# Substitutions in a nanobody against a DUF1330 protein

A cysteine on a β-strand is the only sulfur-bearing residue of the site considered here, a surface built from both strands and helices. It belongs to the target, a DUF1330 domain-containing protein from Actinomycetes.

Target sequence: MNIDEREALVLCCLLWAAPGHADDLSDYEDRVLSLLGDHDGAVVHRAIADGEDGRPNEVQIYRFGSRDALESYLSDPRRTAMSEERDRVIARTQLFPIRLTSGGGAS

The binder was a nanobody of 119 residues, with three variable loops, CDR1 to CDR3.

Starting sequence: EVQLVESGGGLVQAGGSLRLSCAASGFLFDIADFGWYRQAPGKQRVVVASIHAFGLTYYPDSVKGRFTISRDNAKNTVYLQMNSLKPEDTAVYYCAKLLDHDSGEVDHWGQGTQVTVSS

Modelled complex:
């Protein structure tokens, strides 16, 4: 499947907090995710977990209306201005495209 | 399939500059992390720059201040600007798509481009 042919993009992000920073990660994500609406994006689901046994502290699913919308979000100076805080509170992320199925609604 | 194609290598005198390019295809470029690595003859491949999807960069002390990694998401291209080149920078330079930006684990390597710095 050619990823570049999708108009709407659905992405999954797995996030691991730096040691002792699980609440700080959530606070940082509250602020950065608030920018999505300015870029034709939205949080579809946000799940908070305990981070045990190497599992992520958060699983987040986003939708963007287009690749251009995603690029607009990624290059937003307000988001990039928070990068020192991001590095302090987030130890690891994984970000990849997904497709939602009937278990989450009609698609 | 993932493809990474480097270009821009060549011969340059010490103190000179080169800009390497890495054209990427086969995945969503905008959310990927990348690195530039180099391998001198008889040596192991080592990182010289990395760039995360969210914008942060890393450089080892040996190149900090001389090398700059950048990306152009519209062109699906990663760059390495190399200034103040030294004979010690002579190596094959590889573009890499990173699997895990924290560990530096590499998902896919390009074929490499030769950089030769004459004294």
């Amino acid at each position: 499947m050619n990823i570049d042919e999708r108009e709407a993009l659905v992405l999954c992000c797995l996030l691991w907090a730096a040691p002792g920073h699980a609440d700080d990660l959530s606070d940082y994500e509250d602020r950065v995710l608030s920018l999505l609406g300015d870029h034709d994006g939205a949080v579809v689901h946000r799940a908070i977990a305990d981070g045990e046994d190497g599992r992520p502290n958060e699983v987040q699913i986003y939708r963007f209306g287009s690749r251009d919308a995603l690029e607009s979000y990624l290059s937003d100076p307000r988001r990039t201005a928070m990068s020192e805080e991001r590095d302090r509170v987030i130890a690891r992320t994984q970000l990849f495209p997904i497709r939602l199925t009937s278990g989450g609604g009609a698609s | 399939e993932v493809q990474l194609v480097e270009s821009g290598g060549g011969l340059v005198q010490a103190g000179g500059s080169l800009r390497l390019s890495c054209a990427a295809s086969g995945f969503l470029f905008d959310i990927a992390d990348f690195g530039w690595y180099r391998q001198a003859p008889g040596k192991q491949r080592v990182v010289v720059a990395s760039i995360h999807a969210f914008g942060l960069t890393y450089y080892p002390d040996s190149v900090k201040g001389r090398f700059t990694i950048s990306r152009d998401n519209a062109k699906n291209t990663v760059y390495l600007q190399m200034n103040s080149l030294k004979p010690e920078d002579t190596a094959v330079y590889y573009c890499a798509k990173l699997l895990d930006h924290d560990s530096g684990e590499v998902d896919h390597w390009g074929q490499g481009t030769q950089v030769t710095v004459s004294s």

Each design was compared with the template, meaning the best design up to that point. Residues are numbered sequentially along each chain, not by an antibody scheme. All structures and binding effects described here were computed, and none was measured.

## Design 1: H101→Y

The starting nanobody had no reliable placement on the target, so its H101, in CDR3, had no assignable partners. With H101→Y in place, the target was predicted to be engaged about as well as by the template. The larger aromatic ring left the placement unresolved, and the substitution was not kept.

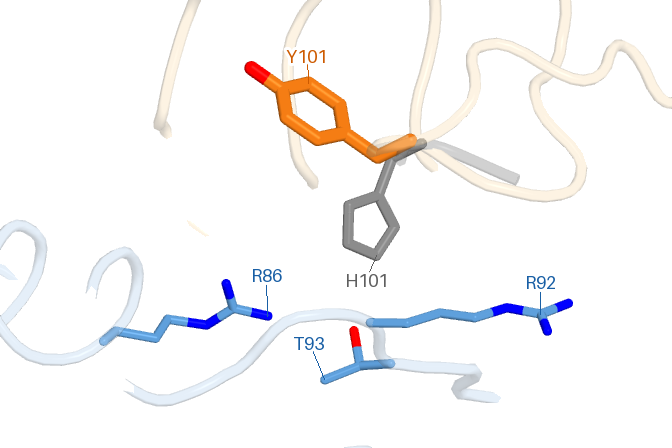
H101→Y is shown with the old side chain in gray, the new one in orange and target R86, R92 and T93 in blue. Here and below, any dashes link polar atoms that lie close in one sampled model; only those that persist from model to model count as bonds in the text.

## Design 2: L28→G

Binder L28, in CDR1, likewise had no known contacts. The L28→G variant was predicted to lose affinity and was set aside. Glycine removes a nonpolar side chain and loosens the backbone, but without a dependable complex neither effect could be blamed.

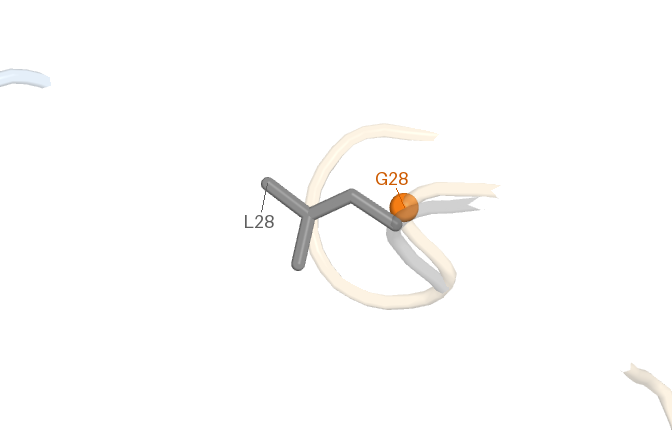
L28→G is shown with the old binder laid onto the new pose and no target residue close enough to draw.

## Design 3: F54→Y

Binder F54 lay in CDR2, its partners undefined. With F54→Y applied, predicted binding was roughly maintained, and the template stayed as it was. Neither version docked convincingly, so the comparison said little about whether an interface would have room for the added hydroxyl.

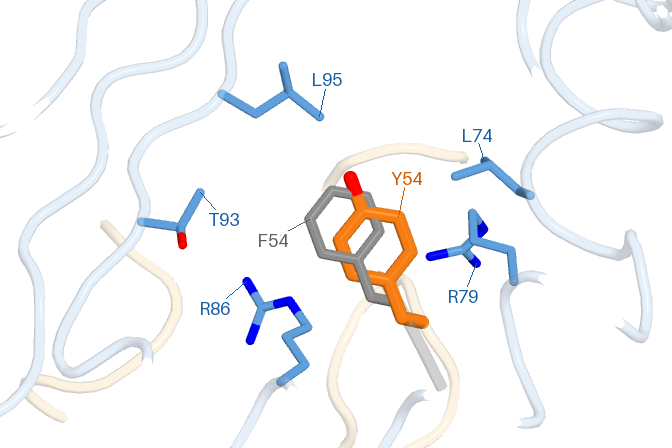
F54→Y is shown with target L74, R79, R86, T93 and L95.

## Design 4: L28→Q/F29→Q/D102→L

Two nonpolar CDR1 residues became glutamine and a CDR3 aspartate became leucine, all at positions without established contacts. Under this variant, interaction with the target was expected to be disfavoured, and it was dropped. The placement remained uncertain, leaving no contacts to explain the decline.

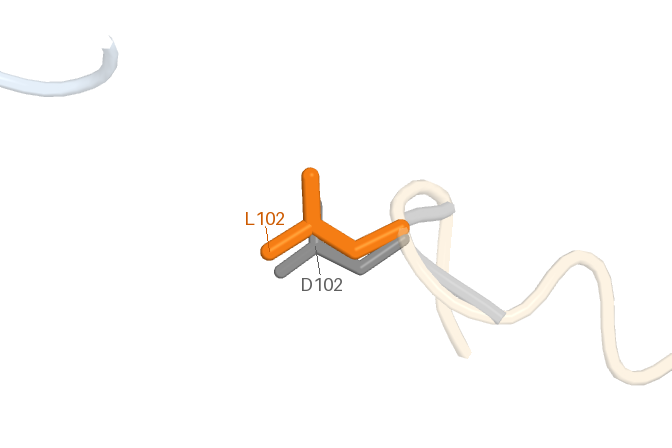
D102→L is shown with the old binder laid onto the new pose and no target residue within drawing range.

## Design 5: D30→L/L56→S

Binder D30 in CDR1 and L56 in CDR2 had no defined partners. With D30→L/L56→S in place, the target was predicted to be engaged better, and this design became the template.

A credible complex now emerged. Binder L30 rested against L70, E71 and L74 on a target helix, while binder S56 formed a hydrogen bond to target D87. Removing a negative charge near target E71 may have helped, as may offering D87 a hydroxyl in place of a hydrocarbon. The two contributions could not be separated.

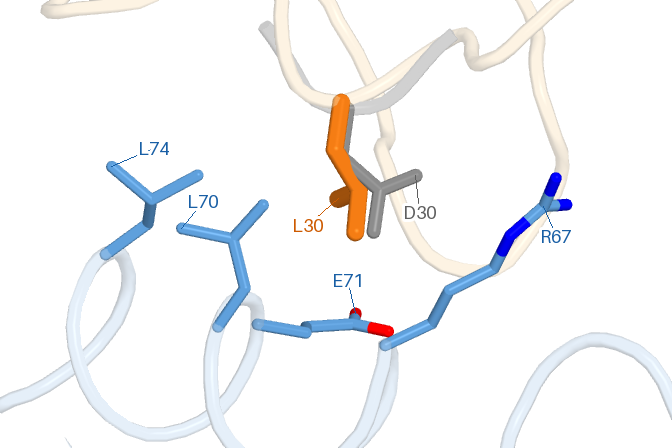
D30→L is shown with target R67, L70, E71 and L74.

## Design 6: L30→H

Histidine replaced binder L30, which lay against target L70, E71 and L74. The variant was predicted to lose much of its affinity, so leucine stayed. The nanobody could no longer be placed reliably, which suggested that a rigid, polar ring suited this leucine-rich helix face poorly.

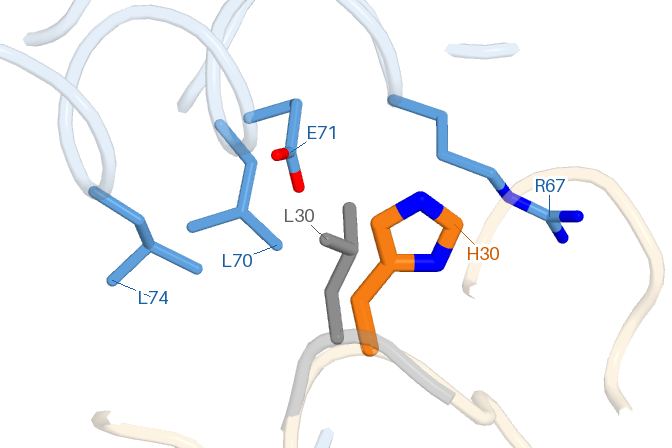
L30→H is shown with target R67, L70, E71 and L74.

## Design 7: I31→P/D100→N/D102→R

In CDR1, I31 touched target L11, L95, F96 and P97. In CDR3, D100 formed a salt bridge with target R92, which binder D102 also contacted. With all three substitutions applied, computed binding was sharply reduced, and none was retained.

No trustworthy complex remained. Proline may have distorted CDR1, and replacing two acids with an amide and a base probably made CDR3 less attractive to target R92.

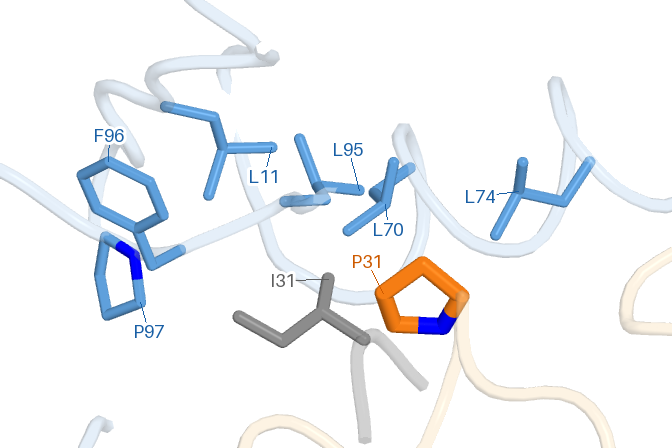
I31→P is shown with target L11, L70, L74, L95, F96 and P97.

## Design 8: I31→V

This substitution trimmed one carbon from binder I31, the neighbour of target L11, L95, F96 and P97. Under the I31→V variant, interaction was predicted to be favoured, and it became the template.

Binder V31 kept target L11 and L95 but gave up F96 and P97, while binder F54 gained a contact with target C13. The smaller branched side chain may have let the loops settle more comfortably against the strands. Touching more residues need not mean fitting better.

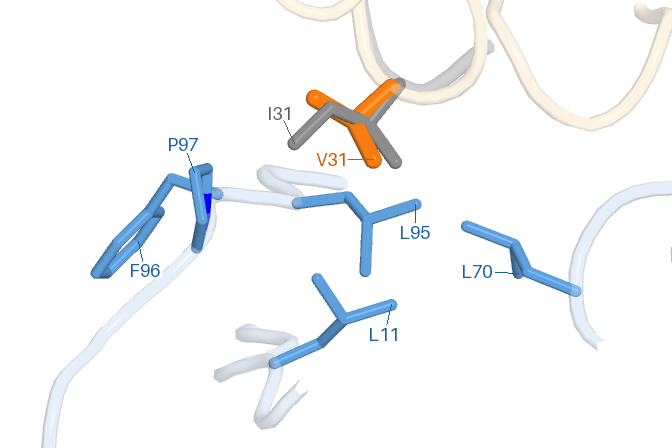
I31→V is shown with target L11, L70, L95, F96 and P97.

## Design 9: V31→N

Binder V31 sat on target L11 and L95. With V31→N in place, modelled engagement was far worse than with the template, which was retained. The complex lost its defined arrangement. Asparagine is close to valine in size, so the likely problem was polarity: leucine side chains offer an amide no hydrogen bonds to replace those it makes with water.

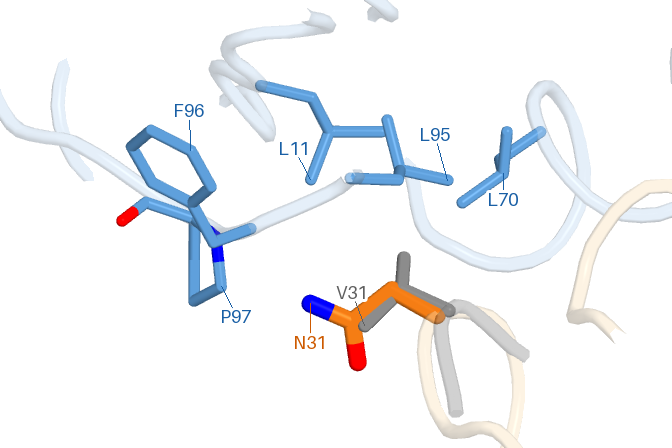
V31→N is shown with target L11, L70, L95, F96 and P97.

## Design 10: L30→E/F54→Y/S56→F

Binder L30 contacted target R67, L70, E71 and L74, and binder S56 bonded to target D87. Binder F54 lay among target C13, L74, R86, T93 and L95, with a backbone hydrogen bond to R79. The triple variant was predicted to suffer a large loss of affinity and was discarded.

Binder E30 gained a salt bridge to target R67 but approached the like charge of E71. Binder Y54 lacked the contacts with target C13 and T93, and binder F56 leaned on target R86 without bonding to D87. Elsewhere, binder H52 lost target T93, while framework N73 bonded to target E71. Repulsion and lost contacts plausibly outweighed the gains.

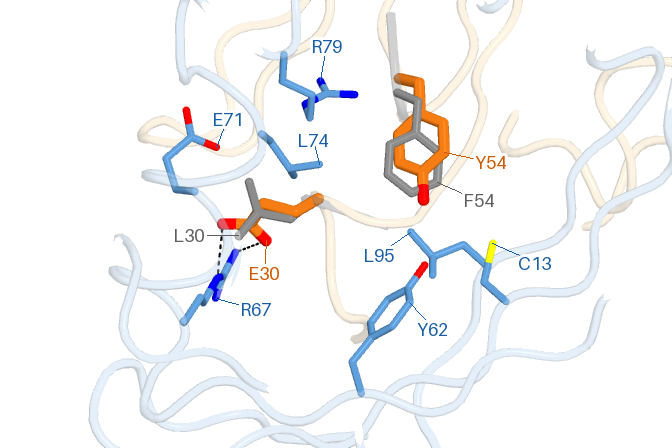
F54→Y and L30→E are shown with target C13, Y62, R67, E71, L74, R79 and L95.

## Design 11: H52→N/A53→P/D102→S

In CDR2, H52 touched target T93 and hydrogen-bonded to its backbone, while binder A53 grazed target L74 and L95. Binder D102 lay against target R92. With the three substitutions applied, predicted binding was greatly enhanced, and all passed into the template.

Binder N52 only brushed target R86, but binder P53 settled onto target L95 and binder F54 added packing against target R79. Binder S102 stayed against target R92. Proline may have stiffened CDR2 while supplying nonpolar surface, although no design isolated its effect.

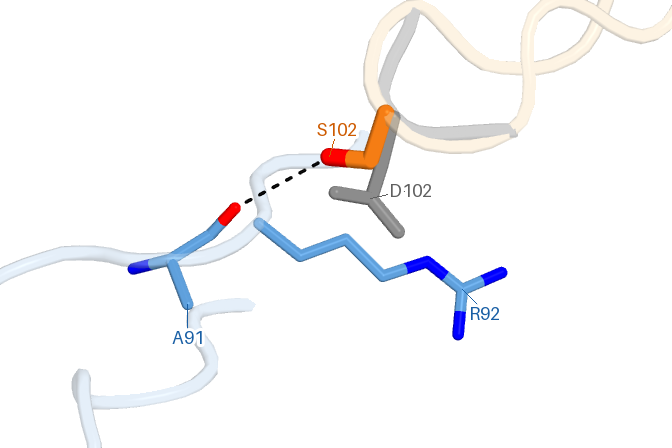
D102→S is shown with target A91 and R92.

## Design 12: L30→Y/S56→N

Binder L30 spanned target R67, L70, E71 and L74, and binder S56 bonded to target D87. Under this variant, interaction was expected to be strongly disfavoured, so the template stood.

Binder Y30 kept only target R67 and L70, and binder N56 bonded to target R86 instead of D87. New contacts appeared elsewhere, but binder F54 lost its packing against target R79 and R86. Either substitution could have unsettled the neighbouring loops.

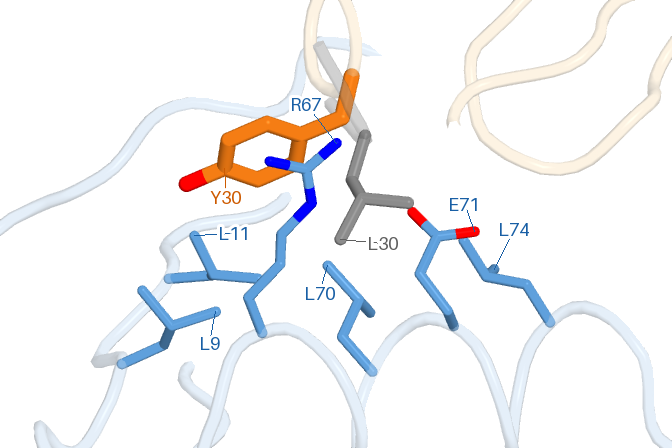
L30→Y is shown with target L9, L11, R67, L70, E71 and L74.

## Design 13: F54→L/D100→P

Binder F54 nestled among target L74, R79, R86, T93 and L95, and binder D100 paired with target R92. With F54→L/D100→P in place, the target was predicted to be engaged far less well, and neither substitution was kept.

Binder L54 reached neither target leucine, and binder P100 exchanged the salt bridge for a backbone hydrogen bond to target Q94. Added hydrogen bonds to target R86 apparently could not compensate for the missing ring, the missing charge or both.

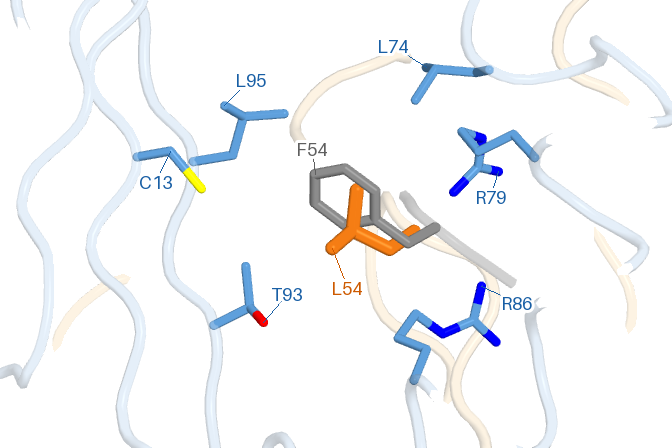
F54→L is shown with target C13, L74, R79, R86, T93 and L95.

## Design 14: L28→I

Binder L28 rested on target R67. The L28→I variant was predicted to keep about the same affinity, and the template was unchanged. Isoleucine held that contact and also reached target P97, suggesting that this position accepted either shape of aliphatic side chain.

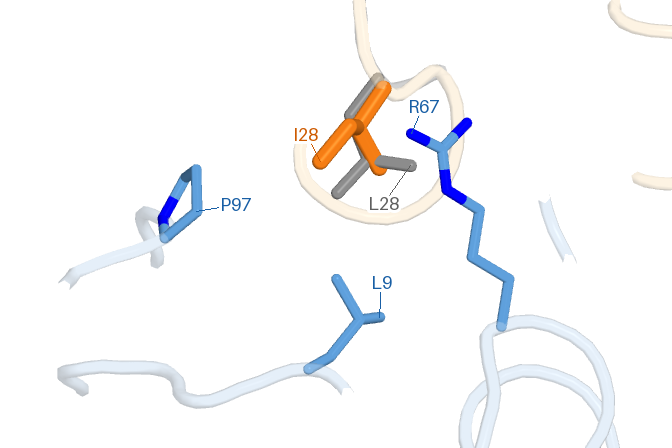
L28→I is shown with target L9, R67 and P97.

## Design 15: L30→A

Binder L30 covered target R67, L70, E71 and L74. With L30→A applied, computed binding was approximately maintained, and leucine remained in the template.

Alanine made only glancing contact with target L70, E71 and L74, so extensive packing here seemed dispensable. Read alongside the histidine variant, this suggested that avoiding an ill-suited group mattered more than covering the helix.

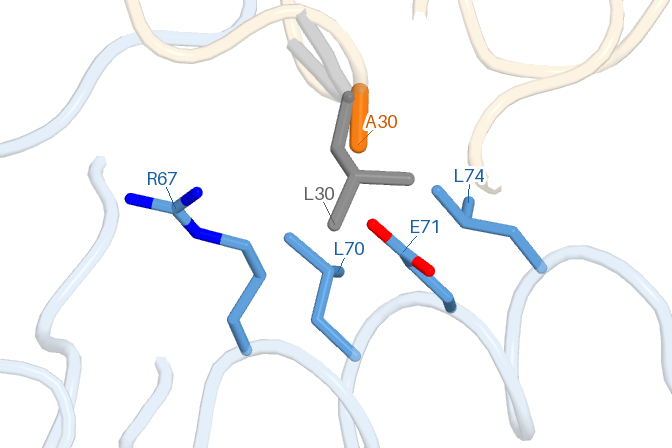
L30→A is shown with target R67, L70, E71 and L74.

## Design 16: P53→L/D100→L

Binder P53 lay on target L95, and binder D100 formed the salt bridge to target R92. Under the double leucine variant, interaction was predicted to be heavily disfavoured, and it was not carried forward.

The nanobody shifted. Its L53 merely skimmed target L74 and L95, its L100 met target T93, and its F54 lost the backbone bond to target R79. Despite some new contacts, a looser CDR2 or the broken charge pair could account for the decline.

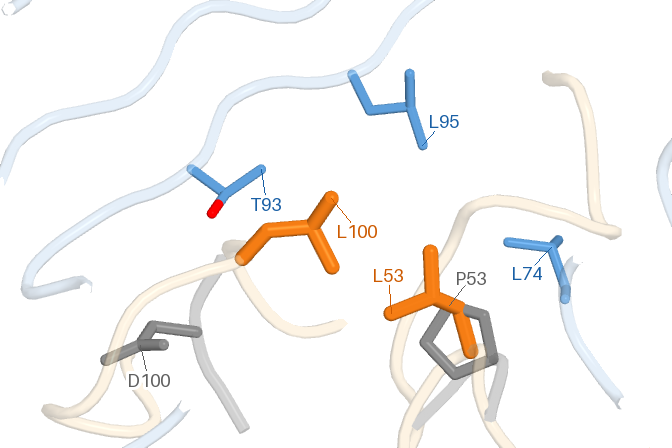
D100→L and P53→L are shown with target L74, T93 and L95, the old binder laid onto the new pose.

## Design 17: L30→Y/S56→R/D100→G

Binder L30, S56 and D100 met the target at the R67 to L74 helix face, D87 and R92, respectively. This variant was expected to lose a great deal of affinity and was set aside.

Binder Y30 retained the helix contacts, and new salt bridges joined binder R56 to target D87 and binder D33 to target R86. However, the nanobody moved: its G100 scarcely reached target A91 and R92, and its P53 left target L95. The new charge pairs seemingly did not make up for the disturbed fit.

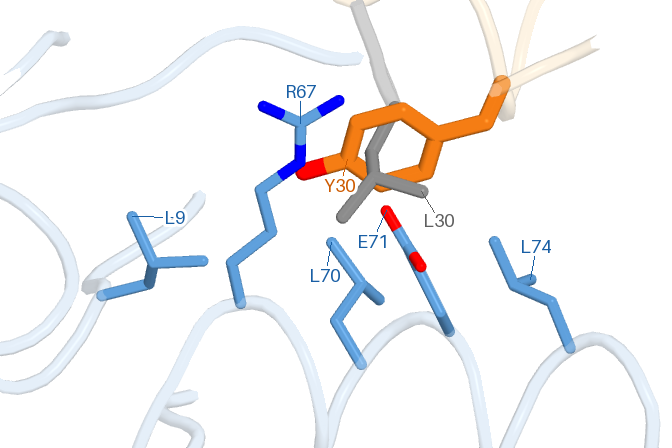
L30→Y is shown with target L9, R67, L70, E71 and L74.

## Design 18: V31→M/P53→V/S56→Q

Binder V31 touched target L11 and L95, binder P53 shared that L95, and binder S56 bonded to target D87. With these substitutions applied, modelled binding was greatly reduced, and the template was kept.

Those contacts all survived, and binder M31 extended to target F96 and P97, as isoleucine had. Binder F54 gained a backbone bond to target R86 but lost its packing on R79 and R86. The bulkier side chains may have eased the ring out of position.

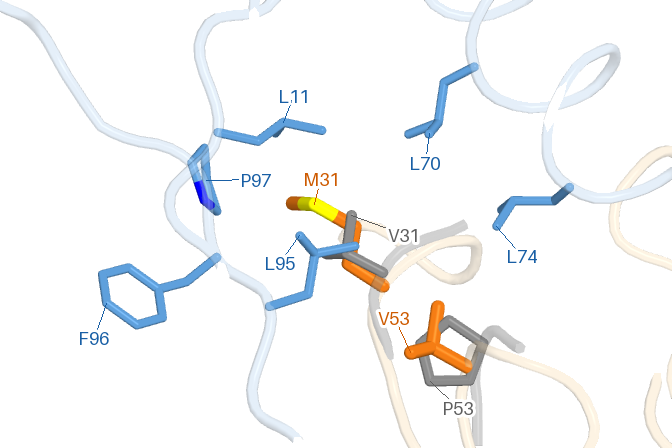
V31→M and P53→V are shown with target L11, L70, L74, L95, F96 and P97.

## What the predictions favour

Design 11 ranked highest in the series, with predicted binding far better than that of the start. It carried D30→L/I31→V/H52→N/A53→P/L56→S/D102→S.

Final sequence: EVQLVESGGGLVQAGGSLRLSCAASGFLFLVADFGWYRQAPGKQRVVVASINPFGSTYYPDSVKGRFTISRDNAKNTVYLQMNSLKPEDTAVYYCAKLLDHSSGEVDHWGQGTQVTVSS

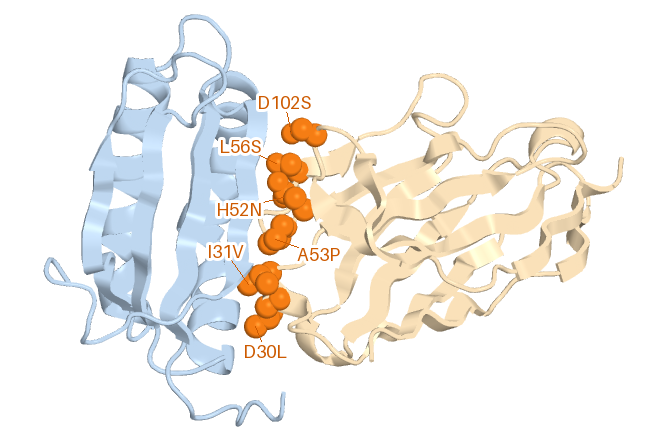
The final complex is shown with the target in pale blue, the binder in pale orange and side chains that differ from the start as orange spheres.

The predictions favoured a compact nonpolar centre, with binder V31, P53 and F54 gathered around target L95. The evidence was clearest at position 31, where valine outranked isoleucine and polar asparagine fared far worse. Support for a rigid proline at 53 and a phenyl ring at 54 came from contacts and combined substitutions, so it was less direct.

Along the target helix, the models preferred modest aliphatic side chains on the binder: leucine or isoleucine at 28, and leucine or alanine at 30. Histidine at 30 was strongly disfavoured, as were the combinations that put tyrosine or glutamate there.

The favoured polar contacts were a small hydroxyl at binder 56 for target D87 and an acid at binder 100 for target R92. Every design that replaced S56 or D100 ranked far worse, though always with other substitutions present. Overall, the predictions favoured keeping both pairings and avoiding extra bulk or polarity in the nonpolar centre, even when a variant offered new hydrogen bonds or salt bridges.